A phenylalanine on a loop near the start of the chain was the most distinctive residue of this site on the target, a pentapeptide repeat-containing protein. It lay in a hydrophobic patch bordered by charged side chains and a stretch of backbone open to strand pairing. All structures and binding effects described here came from calculation, not experiment.

Target sequence: MEDLIHIQKTFEKIVFIDKRVNNREFEDCIFKNCDFSNSDFSNNTFMDCEFIDCNLSMTQLLGTSLKTVNFTNCKLMGIQFHSCTDFLFGVNFQDCVLDYSSFSNKKMPKTKFNNCSMKEVSFIGTILTQSVFDNCNLEGAIFNDTQLKEVNFLTAYNYKIDPEYNPMKKARFSSQGIPGLLDKYDIKIQ

The starting design, a 63-residue minibinder, was the initial parent sequence: MELTLEQVFDLVSKILDSKGELKEEYKKYLESKGWKLIAEKIDGKLVLDVFNPKGEFVFRISS

Here is the predicted structure of the unmutated complex.
């Protein structure tokens, strides 16, 4: 129904008692200062949307489409982005906490992560070609069978990535970050 | 009255028309039920604050 489609609206500080929203379409919407933690946002469509200063930690996104969705200053702990639909999946993050989230098997080239905490994030089987990790803490992040061609890690830190299992042609690393590519050899670098 | 998140979004669809303008008849209906709606135009943009009959803030919407 048309009542399930929201276009060009900014929602702020929503207060509610049941955190379930399904089968809705949000186009060109902004969500500000909302606590959606532990919500069920399954089977929705968000297109050209922004989340600003929101808490979405542990939100369920099964079957939800995220098409050009930007998150700024959001808590996104434990999000299973791998459960989102694949078609036109597109997200970017600035000043976010993504700890314990999963992007496993997602196709997300040219994705921008800026100033994010990404501890123990899963990138197993993810396509990240030409993506940027700018000033991101990747402590414990899992890169396995991850396409890293032309990825920019110049200002990222705490990563451990095995070059034998993660194609990284033309990927950019700082000299300070190179030890993270040698972690499996258990060597001392001083 | 406490609303579910579904009811919040449904309320938004009822209180604003397709052009983002306030539906005055529905506003009057809600006020008759004890709701308080504070509407203001800022730079040509509607800003609406909604309070339930207990006087509690529920949401702000701009369009």
């Amino acid at each position: 129904m048309e009542d399930l489609i929201h276009i060009q609206k900014t929602f702020e500080k929503i207060v509610f008692i049941d955190k379930r929203v399904n089968n809705r379409e949000f186009e060109d919407c902004i969500f500000k200062n909302c606590d959606f933690s532990n919500s069920d946002f399954s089977n929705n469509t968000f297109m050209d949307c922004e989340f600003i200063d929101c808490n979405l930690s542990m939100t369920q996104l099964l079957g939800t489409s995220l098409k050009t969705v930007n998150f700024t200053n959001c808590k996104l702990m434990g999000i299973q982005f791998h459960s989102c639909t694949d078609f036109l999946f597109g997200v970017n993050f600035q000043d976010c906490v993504l700890d314990y989230s999963s992007f496993s098997n997602k196709k997300m080239p040219k994705t921008k992560f800026n100033n994010c905490s990404m501890k123990e994030v899963s990138f197993i089987g993810t396509i990240l070609t030409q993506s940027v990790f700018d000033n991101c803490n990747l402590e414990g992040a899992i890169f396995n069978d991850t396409q890293l061609k032309e990825v920019n890690f110049l200002t990222a830190y705490n990563y451990k990535i095995d070059p034998e299992y993660n194609p990284m042609k033309k990927a950019r690393f700082s000299s300070q970050g190179i030890p993270g590519l040698l972690d499996k050899y258990d060597i001392k670098i001083q | 009255m406490e609303l579910t998140l579904e009811q919040v979004f449904d309320l938004v669809s009822k209180i604003l028309d397709s052009k983002g303008e306030l539906k005055e008849e529905y506003k009057k209906y809600l006020e008759s039920k004890g709701w308080k709606l504070i509407a203001e135009k800022i730079d040509g943009k509607l800003v609406l604050d909604v309070f339930n009959p207990k006087g509690e803030f529920v949401f702000r919407i701009s369009s």

The binder's first helix set Leu5 and Phe9 against the patch, which included target Phe11, Ile14 and Phe16. Its third strand made backbone hydrogen bonds to target Thr10, Glu12 and Val15.

Binder Phe9 to Asn lowered predicted affinity sharply. The phenyl ring had nestled among target His6, Phe11, Ile14, Val21, Arg24, Phe26 and Phe31, and the mutant could not be placed reliably. A small polar amide was probably a poor filler for such a greasy hollow.

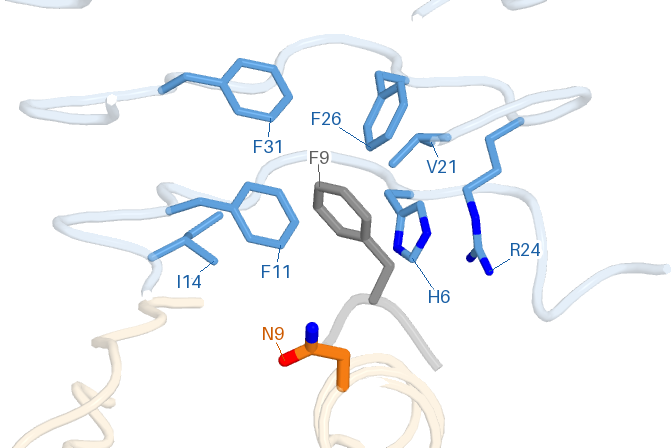
Phe9 to Asn, overlaid on the parent's pose near target Phe11, Ile14 and Phe26, with the old side chain gray, the new one orange and target residues blue. Here and below, any dashes link polar atoms that lie close in one sampled model; the text follows the consensus of the predictions, so the two can differ.

Binder Phe9 to Ser, with Ser13 to Gln, was strongly disfavored by the calculation. Again no dependable binding mode emerged. Loss of the ring was the likely cause, although Ser13 had hydrogen-bonded to the backbone of target Asp3, and the effect of Gln could not be separated.

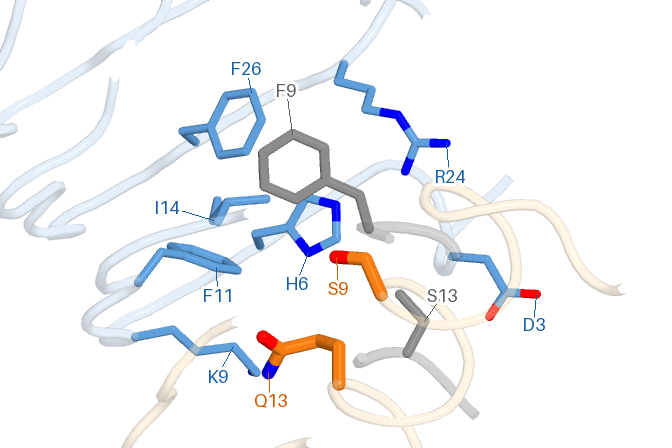
Phe9 to Ser and Ser13 to Gln, overlaid on the parent's pose with target Asp3, His6, Phe11 and Ile14.

With binder Ser13 to Asp, predicted affinity fell. The helix residue traded its contact with target Asp3 for a hydrogen bond to target His6 and a salt bridge to target Arg24. These may not have repaid the cost of holding a carboxylate near Asp3 and partly away from water.

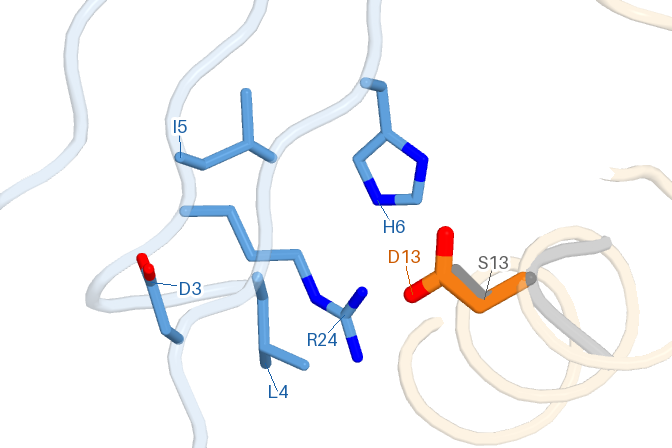
Ser13 to Asp beside target Asp3, His6 and Arg24.

Binder Leu5 to Ile and Leu16 to Lys together brought a large drop in predicted affinity. Leu5 had touched target Phe16, Val21, Phe36 and Phe41 and bonded to the backbone of target Asp18. In a shifted pose, Ile5 kept only Phe16. Leu16 had rested against target Lys9, whereas Lys16 found no stable partner. Repulsion between the lysines was plausible, but neither substitution was tested alone.

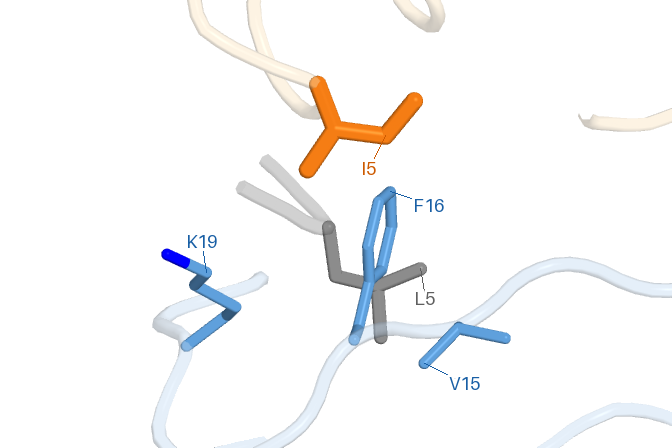
Leu5 to Ile near target Val15, Phe16 and Lys19, with the old binder overlaid on the new pose.

Binder Glu6 to Pro left predicted affinity essentially unchanged, so the parent sequence stayed. Glu6 had touched target Val21, bonded to the backbone of target Asn22 and formed a salt bridge with target Arg24. Pro6 leaned on target Phe16 instead. Proline is often tolerated in a helix's first turn, and its nonpolar contact may have offset the lost bonds.

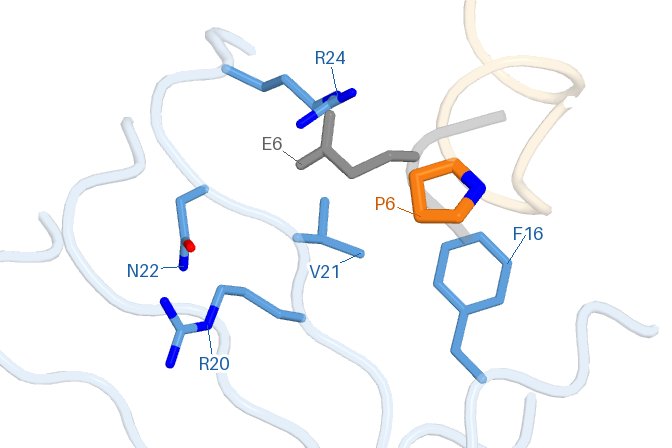
Glu6 to Pro among target Phe16, Val21, Asn22 and Arg24.

Predicted affinity rose with binder Ser13 to Val, and this mutant became the parent sequence. Val13 lay against target His6 in place of the serine's bond to target Asp3. The binder also shifted: its Glu6 gained a salt bridge to target Lys19, its Phe9 left target His6 and Phe26, and its Ile61 left target Lys9. Taken with the Asp result, this suggested that position 13 suited a small nonpolar group better than a negative charge.

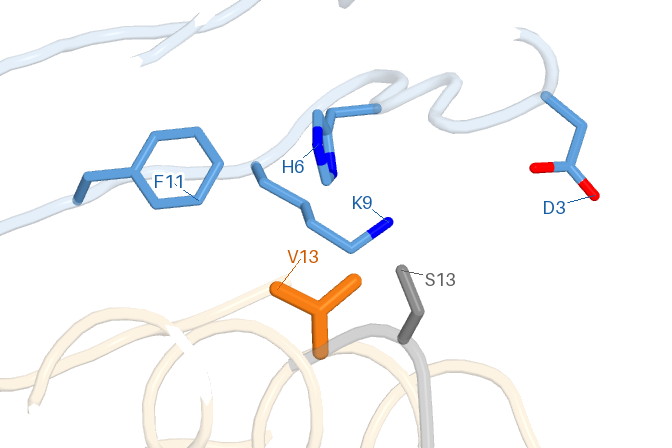
Ser13 to Val with target Asp3, His6, Lys9 and Phe11.

The calculation heavily disfavored binder Val58 to Ala combined with Ser62 to Ala, both in the third strand. Position 58 only grazed target Lys13 before and after, and position 62 kept its backbone bond to target Thr10, so the contacts offered no explanation. Alanine's modest strand propensity may have loosened the sheet.

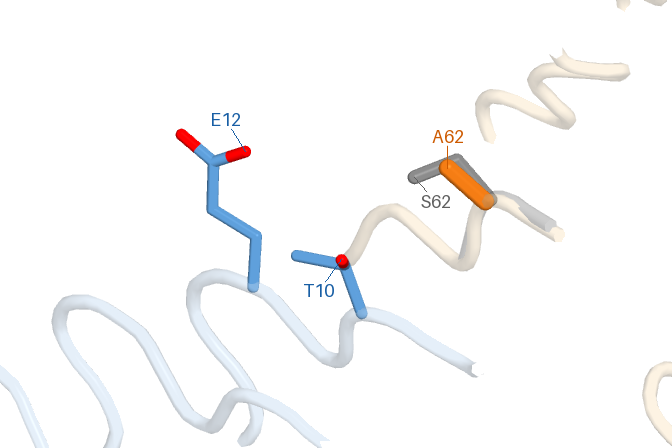
Ser62 to Ala opposite target Thr10 and Glu12.

Binder Leu5 to Ala reduced predicted affinity. In the current pose Leu5 touched just target Phe16, and Ala5 still reached it. A methyl group presumably covered less of that ring.

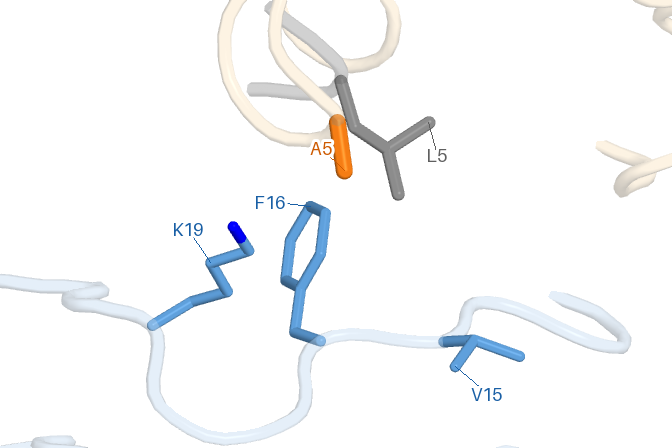
Leu5 to Ala beside target Val15, Phe16 and Lys19.

For binder Asp17 to Glu, predicted affinity fell steeply. Asp17, in the first helix, had formed a salt bridge with target Lys9, and the mutant's placement was uncertain. Since the charge was conserved, reach or geometry may have mattered, though no trustworthy structure showed how.

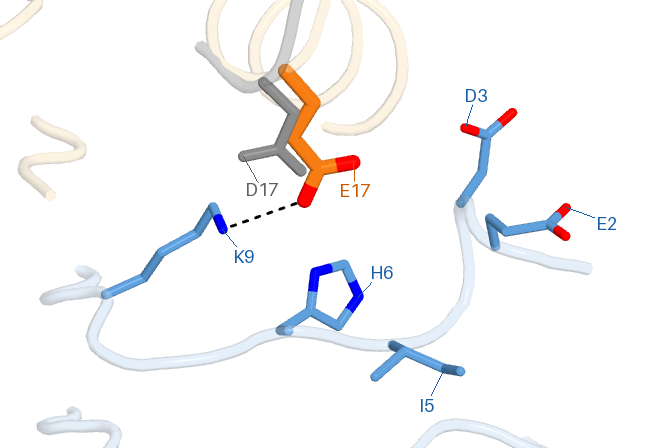
Asp17 to Glu near target Asp3, His6 and Lys9.

Binder Tyr29 to Gln was favored by the calculation and joined Val13 in the parent sequence. Neither residue at this second-helix position made a lasting target contact. Elsewhere, binder Lys14 gained a salt bridge to target Asp3, so any benefit was probably indirect.

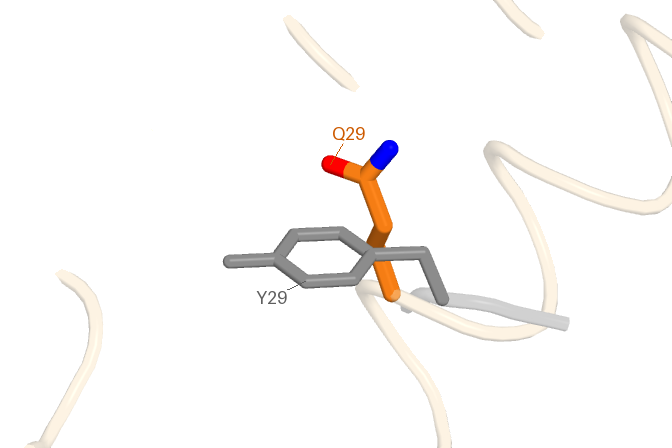
Tyr29 to Gln, with no target residue near enough to be drawn.

Binder Leu5 to Phe cut predicted affinity substantially. The ring kept target Phe16 and also reached target Ile14, but binder Phe9 lost Phe16 and binder Glu6 lost its packing against target Lys19. The bulkier side chain appeared to crowd out its neighbors. Alongside Ala, this pointed to a medium size at position 5.

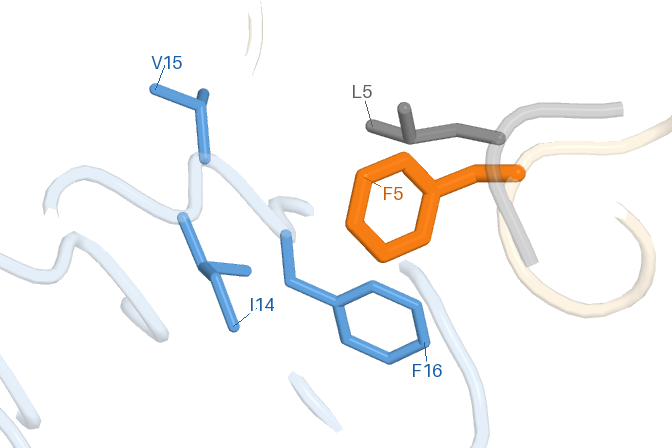
Leu5 to Phe with target Ile14, Val15 and Phe16.

The mutant carrying binder Phe57 to Leu and Ser62 to Pro was strongly disfavored by the calculation. Phe57, in a loop, had lain against target Lys13, and Ser62 had paired with target Thr10. No convincing complex was found. Proline lacks an amide hydrogen and could have broken the strand pairing, but the lost aromatic ring may also have contributed.

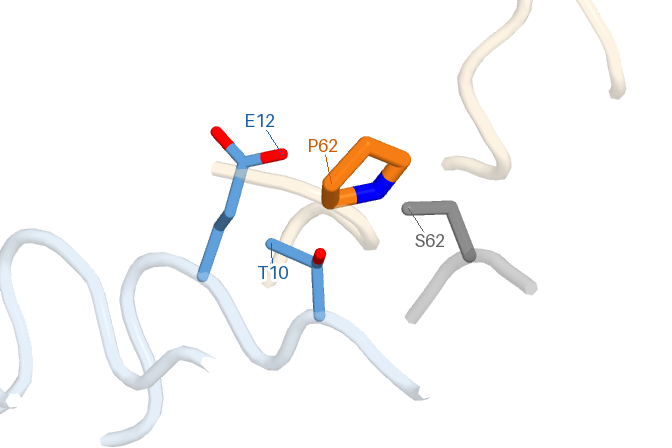
Ser62 to Pro, overlaid on the parent's pose by target Thr10 and Glu12.

Predicted affinity dropped far with binder Arg60 to Tyr. Arg60, in the third strand, had both paired with the backbone of target Glu12 and packed against that residue. The mutant had no reliable pose. A flexible, positive side chain plausibly suited this acidic neighbor better than a rigid ring.

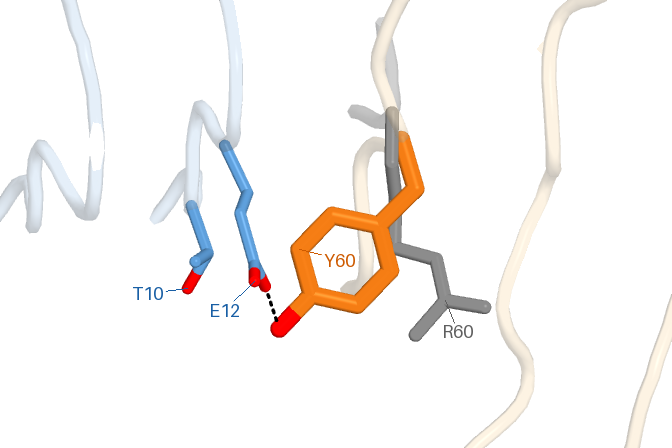
Arg60 to Tyr near target Thr10 and Glu12.

Binder Phe59 to Met made little difference to predicted affinity and was not kept. Both side chains reached from the strand to target Ile14. Binder Phe9 additionally touched target Arg24, and binder Val13 touched target Lys9. Hydrophobic bulk seemed sufficient at position 59, aromatic or not.

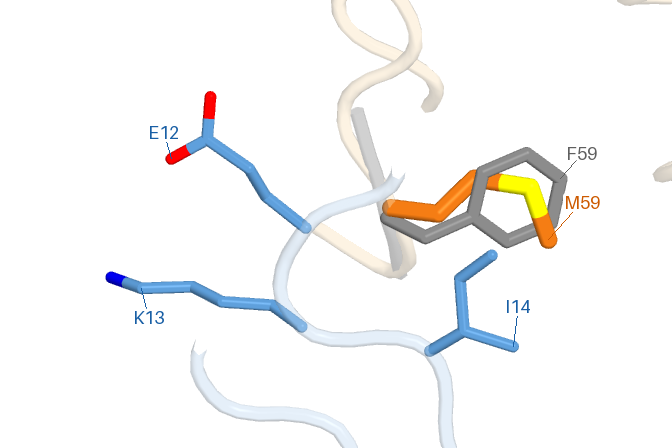
Phe59 to Met with target Glu12, Lys13 and Ile14.

Binder Leu5 to Ile together with Glu6 to Val raised predicted affinity, and both entered the parent sequence. Leu5 had touched target Phe16, and Glu6 target Lys19. Now each new residue touched both, probably forming a continuous nonpolar surface against the ring and the lysine's hydrocarbon stem. Neither could be credited alone. The result also cast more suspicion on Lys16 in the earlier Ile5 mutant, although the parent differed.

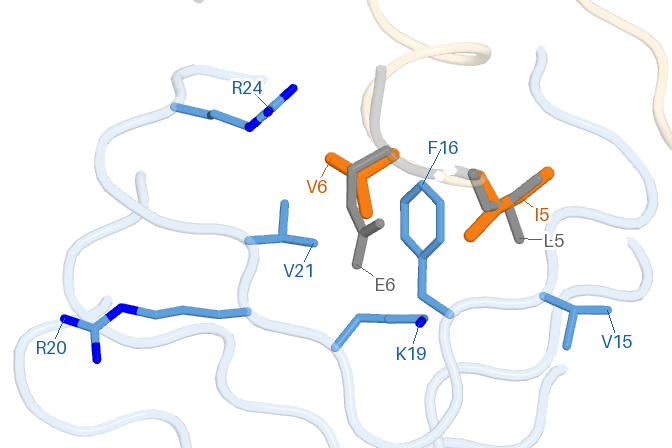
Leu5 to Ile and Glu6 to Val beside target Phe16, Lys19 and Val21.

With binder Leu37 to Val and Ser62 to Thr, predicted affinity held about level, and the parent sequence was retained. Position 37, in the first strand, had no persistent target contact either way. Thr62 preserved the backbone bond to target Thr10, consistent with threonine's ease in strands.

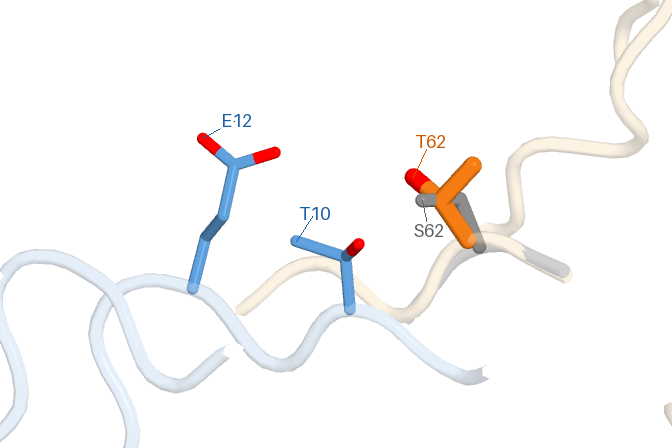
Ser62 to Thr opposite target Thr10 and Glu12.

The best design overall carried Leu5 to Ile, Glu6 to Val, Ser13 to Val and Tyr29 to Gln. Its predicted affinity was far above that of the start, and its interface was modelled with confidence.

Final sequence: MELTIVQVFDLVVKILDSKGELKEEYKKQLESKGWKLIAEKIDGKLVLDVFNPKGEFVFRISS

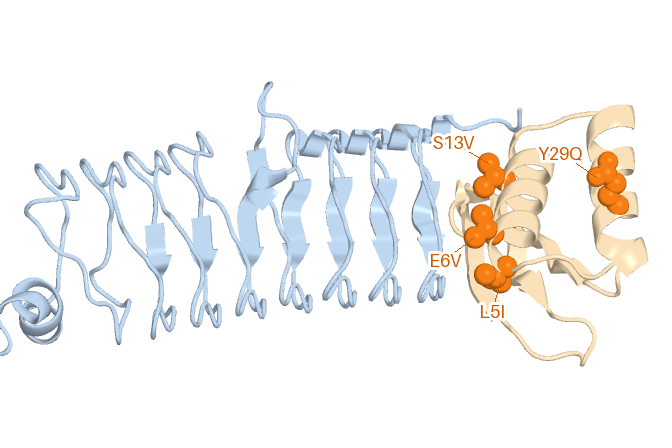
The whole final complex, with the target pale blue, the binder pale orange and the side chains that differ from the start as orange spheres.

Against this target, the predictions favored a helix with a nonpolar face: Phe9 on target Phe11, Ile14 and Phe16, medium aliphatic residues at binder positions 5 and 6 on target Phe16 and Lys19, and Val13 on target His6. At the rim, the best design kept Asp10 paired with target Arg24, and Leu16 and Asp17 against target Lys9. The predictions also favored an intact strand along target Thr10 and Glu12, with Phe or Met at binder position 59, Arg at 60, and Ser or probably Thr at 62. Away from the interface, Gln was preferred to Tyr at 29.

The calculation disfavored small polar residues at binder position 9, Ala or Phe at 5, Asp at 13, Glu at 17 and Tyr at 60. Lys16, Leu57, Ala58, and Ala or Pro at 62 were suspect too, though each was seen only alongside another substitution.